# Molecular recognition of UPF0237 protein CPE1496 by a helical minibinder

The binder covers a stretch of β-sheet on UPF0237 protein CPE1496, along with neighboring loops, a short helix and the C-terminal tail. This surface mixes hydrophobic side chains with hydroxyl and charged groups. The binder has 91 residues and three helices, the first of which makes most of the contacts.

Target sequence: MNAVITVVGKDKVGIIHGVSGILNENNVNILNISQTIMDGYFTMIMLTDISNSTKDISSLKEIFKEFSLKNSLDISVQHEDIFNSMHRI

Starting binder: SSPAEQERMRVLVVVANAMTYLKMPEKNFRKNIKKVKDPKRKARVKKAMRDFKRDIEEMVAEFLADHSKTKKQAEAALDRIVEKFERDLRA

Folding the sequences together gives this model.
């Protein structure tokens, strides 16, 4: 079971370290990282494996909400299936 | 960050998620379209994917260009595009 974590901020100083630290503390594995700049903002999209996570996705959303407020970021946590949910035909 | 910058970051998260909708299903679409045998259904599914891609690309361009947009507007736009795509697939 995978989750997509999307991070936007003014710069990347400490963002990767902070997000990765939260994921490590909760036994979440990072599968892929993509980084880009959108409209001058740092953007990071992480595909993660939450199969062995100590927290459910609702709890991870709350943890990242608090982290984002402290660090002037915006963060989204979504099940991977939301992005693939068009039912295979 | 100022309130305006905070709102802009919220919009850009939605924009990034819209772009993720394009990248993640592409492999599954290519595989699954080969299994569709009815030519009319195959044509409708292909058209639905083209329309979805165009709609996402237009939304992304609009929201990157217009800094007055809000998170609520971005979410509504994306929800509308996804809902239309799902409807087109069922048709």
């Amino acid at each position: 079971m995978n989750a997509v974590i999307t991070v936007v901020g003014k710069d990347k100083v400490g963002i990767i370290h902070g997000v990765s630290g939260i994921l490590n503390e909760n036994n979440v594995n990072i599968l892929n990282i993509s980084q880009t700049i959108m409209d001058g903002y740092f953007t990071m999209i992480m595909l993660t494996d939450i199969s062995n996570s100590t927290k459910d996705i609702s709890s991870l959303k709350e943890i990242f909400k608090e982290f984002s407020l402290k660090n002037s970021l915006d963060i989204s946590v979504q099940h991977e299936d939301i992005f693939n949910s068009m039912h295979r035909i | 960050s100022s309130p305006a910058e905070q709102e802009r970051m919220r919009v850009l998260v939605v924009v990034a998620n819209a772009m993720t909708y394009l990248k993640m299903p592409e492999k599954n679409f290519r595989k699954n379209i080969k299994k569709v045998k009815d030519p009319k259904r195959k044509a409708r599914v292909k058209k639905a994917m083209r329309d979805f891609k165009r709609d996402i690309e237009e939304m992304v361009a609009e929201f990157l260009a217009d800094h007055s947009k809000t998170k609520k507007q971005a979410e509504a736009a994306l929800d509308r595009i996804v809902e239309k795509f799902e409807r087109d697939l069922r048709a």

All structures and binding outcomes described here are computational estimates, and none has been measured. Each trial mutates the parent sequence, meaning the best design up to that point, and is compared with it.

## The target's C-terminal tail

Trial 1 introduces P25N in the binder's first helix, and predicted affinity rises sharply. Proline only grazes target Phe83 and Asn84 and has no hydrogen to donate. Asparagine forms hydrogen bonds to the backbone of target Phe83, Ser85 and Met86, while nearby binder Asn28 gains a hydrogen bond to Asn84 and packs on Met86. The amide probably helps by satisfying exposed main-chain groups, outweighing a salt bridge lost elsewhere. This design becomes the parent sequence.

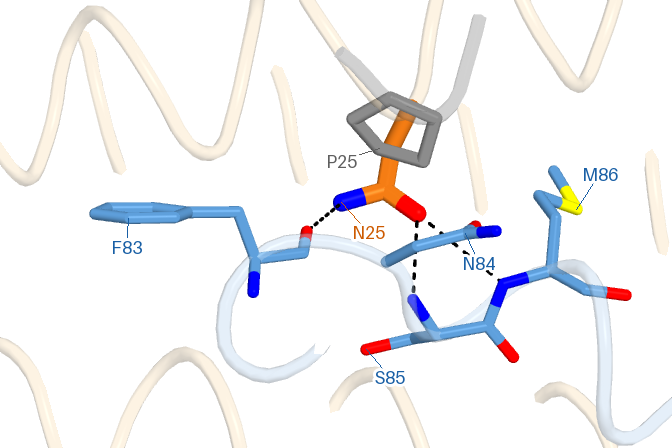
P25N beside target Phe83, Asn84, Ser85 and Met86, with the old side chain gray, the new one orange and target residues blue. Each close-up shows one of several predicted models, with close polar atoms joined by dashes; the text follows the consensus of the predictions, so the two can differ.

In trial 2, V45L in the second helix leaves predicted binding essentially unchanged. Valine rests against target Ile89, whereas the longer leucine hardly reaches it, so extra bulk adds no packing. Binder Val45 stays.

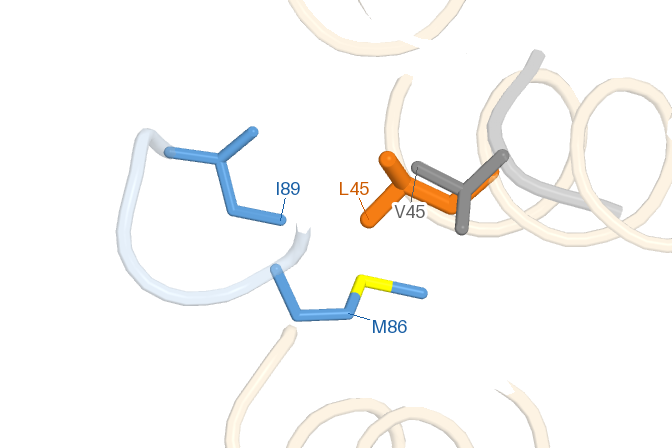
V45L with target Met86 and Ile89.

Trial 3 combines N32K in the first helix with F52V in the second, and predicted binding is improved. Binder Asn32 only brushes target Met86. Lysine donates hydrogen bonds to the backbone of Met86 and His87 and lays its aliphatic stem against Met86 and Ile89. Binder Tyr21 also exchanges a backbone hydrogen bond with target Ile82 for a bond to Ser85. Neither residue at binder position 52 makes steady target contact, so lysine is the likelier cause, although the two mutations are not tested separately. Both enter the parent sequence.

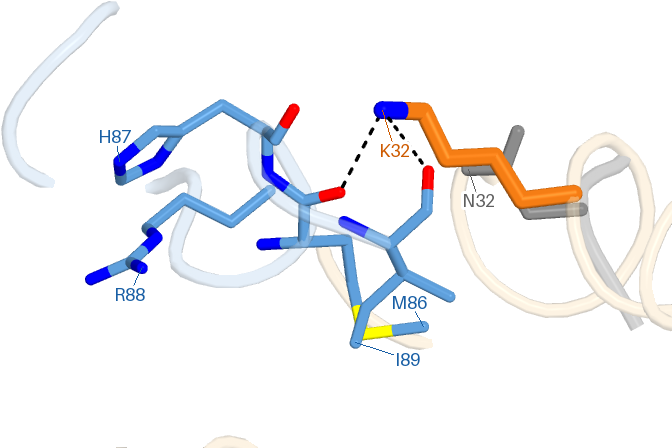
N32K with target Met86, His87, Arg88 and Ile89.

## The sheet, its loops and the adjoining tail

Trial 4 tests M19L in the first helix, with no appreciable change in predicted affinity. Both hydrophobic side chains lie at the fringe of target Met38, which may explain why their shape matters little. The mutation is not retained.

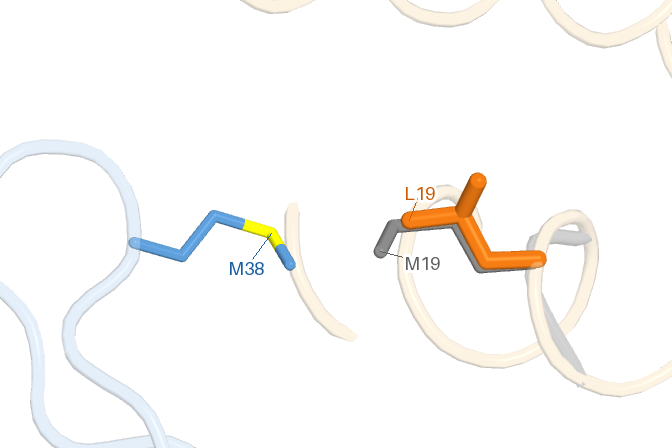
M19L with target Met38.

The pairing of R8H and E86Y in trial 5 is computed to be unfavorable. In the first helix, binder Arg8 forms a salt bridge with target Asp39 and packs on Tyr41; histidine offers only a hydrogen bond to Asp39. In the third, binder Glu86 hydrogen-bonds to target Ser85; tyrosine packs on Ser85 and Arg88 without that bond. Either polar loss could be responsible, and both mutations are dropped.

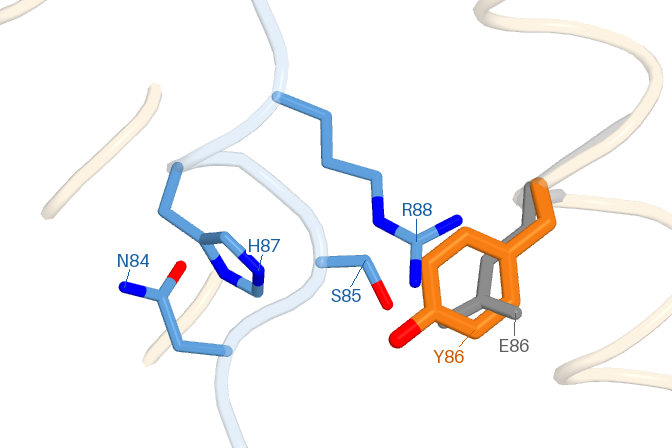
E86Y with target Asn84, Ser85, His87 and Arg88.

Trial 6 joins N25V to E86Y, and predicted affinity falls steeply. Valine preserves the packing on target Met86, but its hydrocarbon side chain cannot reproduce the bonds from binder Asn25 to the backbone of Phe83 and Ser85. Tyrosine again gives up the hydrogen bond to target Ser85. The larger decline than in trial 5 points toward the loss of asparagine, without isolating it. The parent sequence stands.

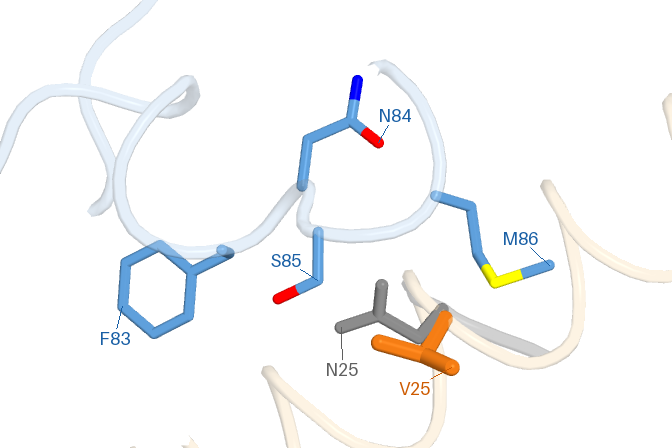
N25V with target Phe83, Asn84, Ser85 and Met86.

With R8V and M24V in trial 7, predicted binding is reduced. Valine at binder position 8 still touches target Tyr41 but has no charge to pair with Asp39. Further along the first helix, binder Met24 spans target Glu80 and Phe83, while the shorter valine contacts Phe83 and Asn84. Binder Asn28 also loses its hydrogen bond to Asn84. Salt bridges gained elsewhere evidently do not compensate, and neither mutation is kept.

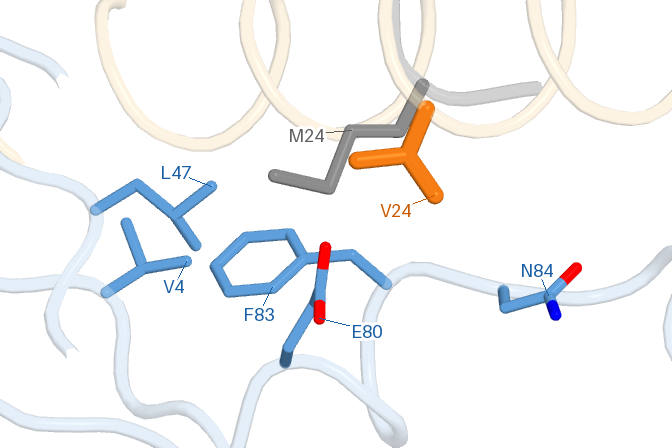
M24V with target Val4, Leu47, Glu80, Phe83 and Asn84.

Trial 8 brings together R8Y and N17T, and predicted affinity falls. Tyrosine packs on target Asp39 and Tyr41 but replaces the salt bridge with a hydrogen bond. Binder Asn17, midway along the first helix, hydrogen-bonds to the sheet hydroxyls of target Thr6 and Ser76. Threonine, perhaps too short to bridge them, retains only the packing on Phe83. The cost cannot be divided between the two mutations, and both are discarded.

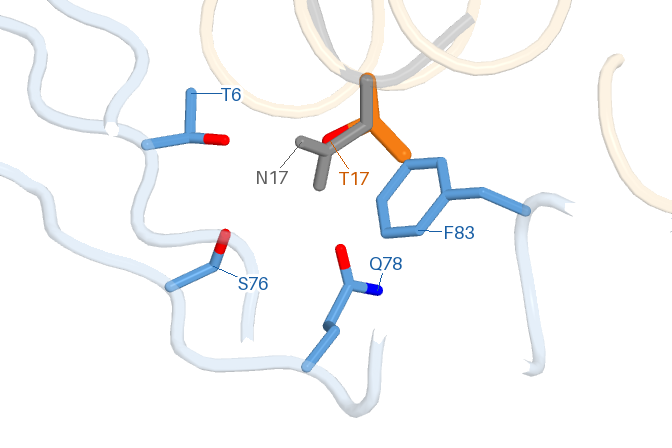
N17T with target Thr6, Ser76, Gln78 and Phe83.

## The rim and the hydrophobic contacts

In trial 9, R90L at the end of the third helix is computed to be neutral. Binder Arg90 scarcely meets target Arg88, whereas leucine packs against it and removes a like charge. The contacts do not explain why this brings no benefit. The parent sequence keeps arginine.

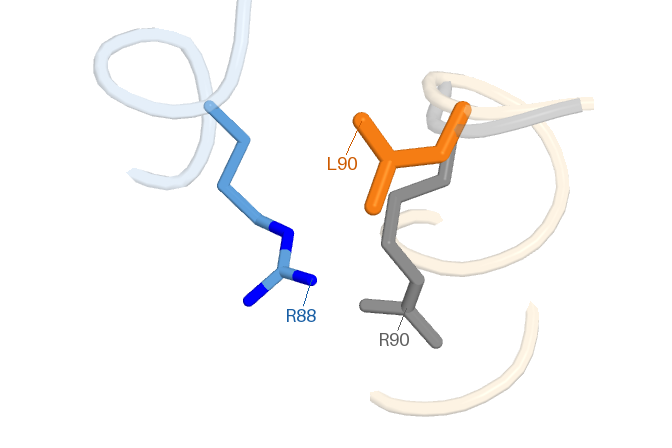
R90L with target Arg88.

Trial 10 makes M9L early in the first helix, and predicted affinity holds about level. Methionine lies against target Val8, Gly9, Tyr41, Ser72 and Leu73. Leucine keeps the hydrophobic partners Val8, Tyr41 and Leu73, and binder Ser1 and Glu5 pick up hydrogen bonds nearby. This patch appears to accept either nonpolar shape. Binder Met9 remains.

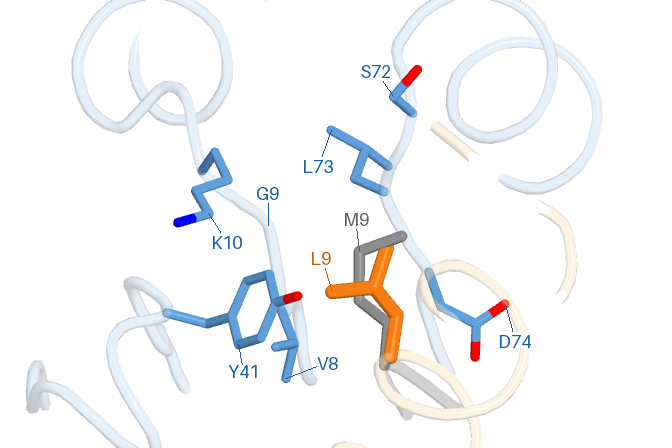
M9L with target Val8, Gly9, Lys10, Tyr41, Ser72, Leu73 and Asp74.

F85V, the third-helix mutation of trial 11, makes little difference to predicted binding. The binder's phenylalanine covers target Ser85 and Met86, while valine only skims Ser85. Binder Phe29 and Lys32 also stop packing on Met86, but Asn25 gains a bond to its backbone, possibly offsetting these losses. The mutation is not carried forward.

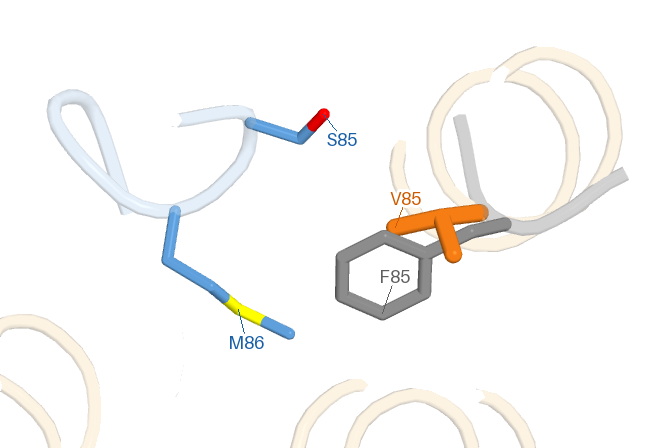
F85V with target Ser85 and Met86.

Trial 12 introduces M24F, and predicted binding is about the same. The aromatic ring packs on target Glu80 and Phe83, just as methionine does, suggesting room for either large hydrophobic residue. Binder Met24 is kept.

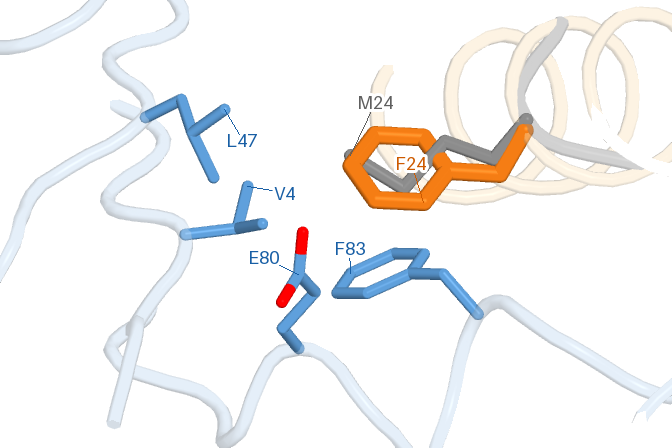
M24F with target Val4, Leu47, Glu80 and Phe83.

In trial 13, R41A in the second helix has no clear effect on predicted affinity. Binder Arg41 has only glancing contact with target Arg88 and Ile89, and alanine has no steady contact, so there seems little to lose. The parent sequence is unaltered.

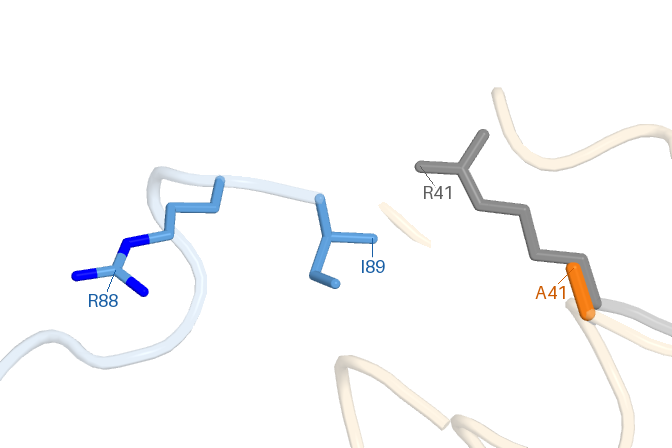
R41A with target Arg88 and Ile89.

## Along the binder's first helix

Trial 14 pairs S1Y with N25T and is computed to be strongly unfavorable. At the binder's N-terminus, serine hardly touches target Ser72, while tyrosine packs on Lys10 and Ser72; binder Met9 meanwhile loses contact with Gly9, Ser72 and Leu73. Threonine packs on target Met86 but makes neither of asparagine's backbone hydrogen bonds. A hydroxyl seems a poor substitute for the longer amide, though S1Y may share the cost. Neither mutation is adopted.

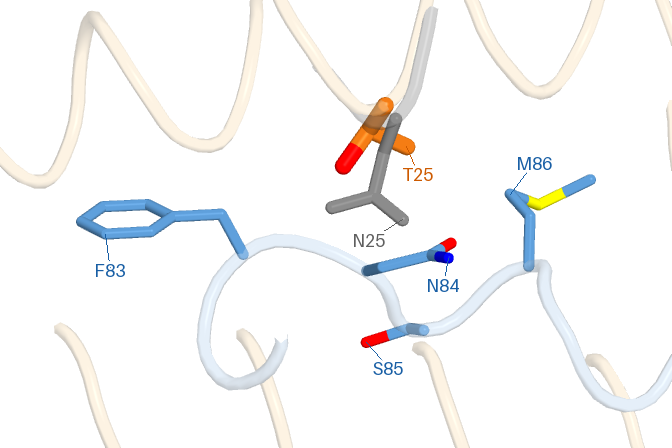
N25T with target Phe83, Asn84, Ser85 and Met86.

Trial 15 combines M24V and N25L, and predicted binding is reduced. Valine again trades contact with target Glu80 for Asn84. Leucine, close to asparagine in shape but nonpolar, packs on target Ser85 without bonding to the backbone. The decline is milder than in the trials with valine or threonine at binder position 25, but the accompanying mutations differ, so these residues cannot be ranked. The parent sequence is retained.

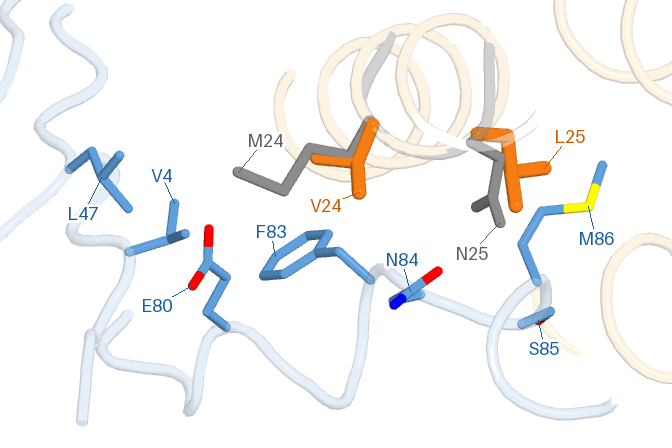
N25L and M24V with target Val4, Leu47, Glu80, Phe83, Asn84, Ser85 and Met86.

In trial 16, E5D leaves predicted affinity nearly unchanged. Binder Glu5 is only loosely in touch with target Lys10 and Tyr41. Aspartate forms a salt bridge with the former and a hydrogen bond with the latter, but solvent may compete for such peripheral interactions. The mutation is not kept.

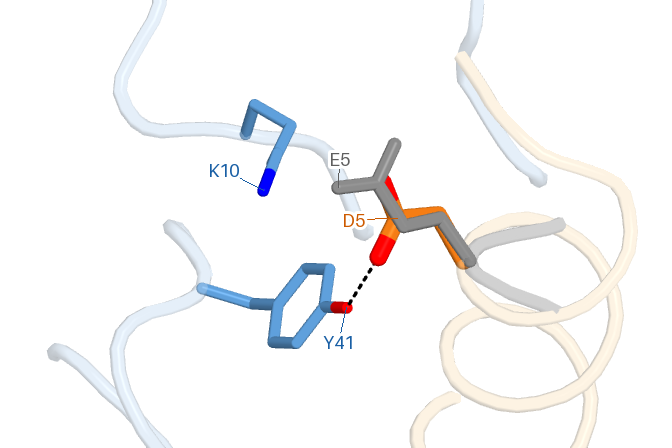
E5D with target Lys10 and Tyr41.

## The complete interface

The best design is that of trial 3, carrying P25N, N32K and F52V. Its modelled interface is confident, and its predicted binding is much improved over the starting binder.

Final binder: SSPAEQERMRVLVVVANAMTYLKMNEKNFRKKIKKVKDPKRKARVKKAMRDVKRDIEEMVAEFLADHSKTKKQAEAALDRIVEKFERDLRA

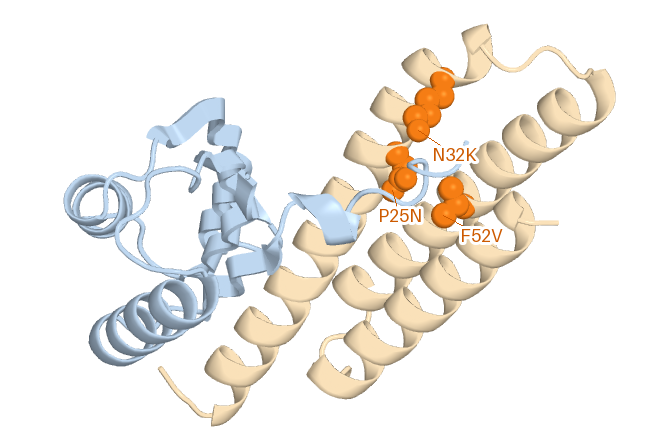
The whole final complex, with the target pale blue, the binder pale orange and side chains that differ from the start as orange spheres.

The predictions favor a binder that hydrogen-bonds to the target's backbone from Phe83 to His87. Asparagine at binder position 25 has the strongest support, and lysine at 32 probably extends this grip while packing on target Met86 and Ile89.

Paired mutations suggest, less firmly, keeping binder Arg8 opposite target Asp39, Asn17 against Thr6 and Ser76, and Glu86 beside Ser85. Hydrophobic residues supply the packing: methionine or leucine at binder position 9 against target Val8, Tyr41 and Leu73, and methionine or phenylalanine at 24 against Phe83. Binder Leu12, Val13 and Val15 also cover the sheet, but are untested.

The main thing to avoid is proline, valine, threonine or leucine at binder position 25. Trading the polar pairings for packing alone, or shortening position 24 to valine, also accompanies weaker predicted binding, and the added rim contacts from positions 5 and 90 bring no computed gain.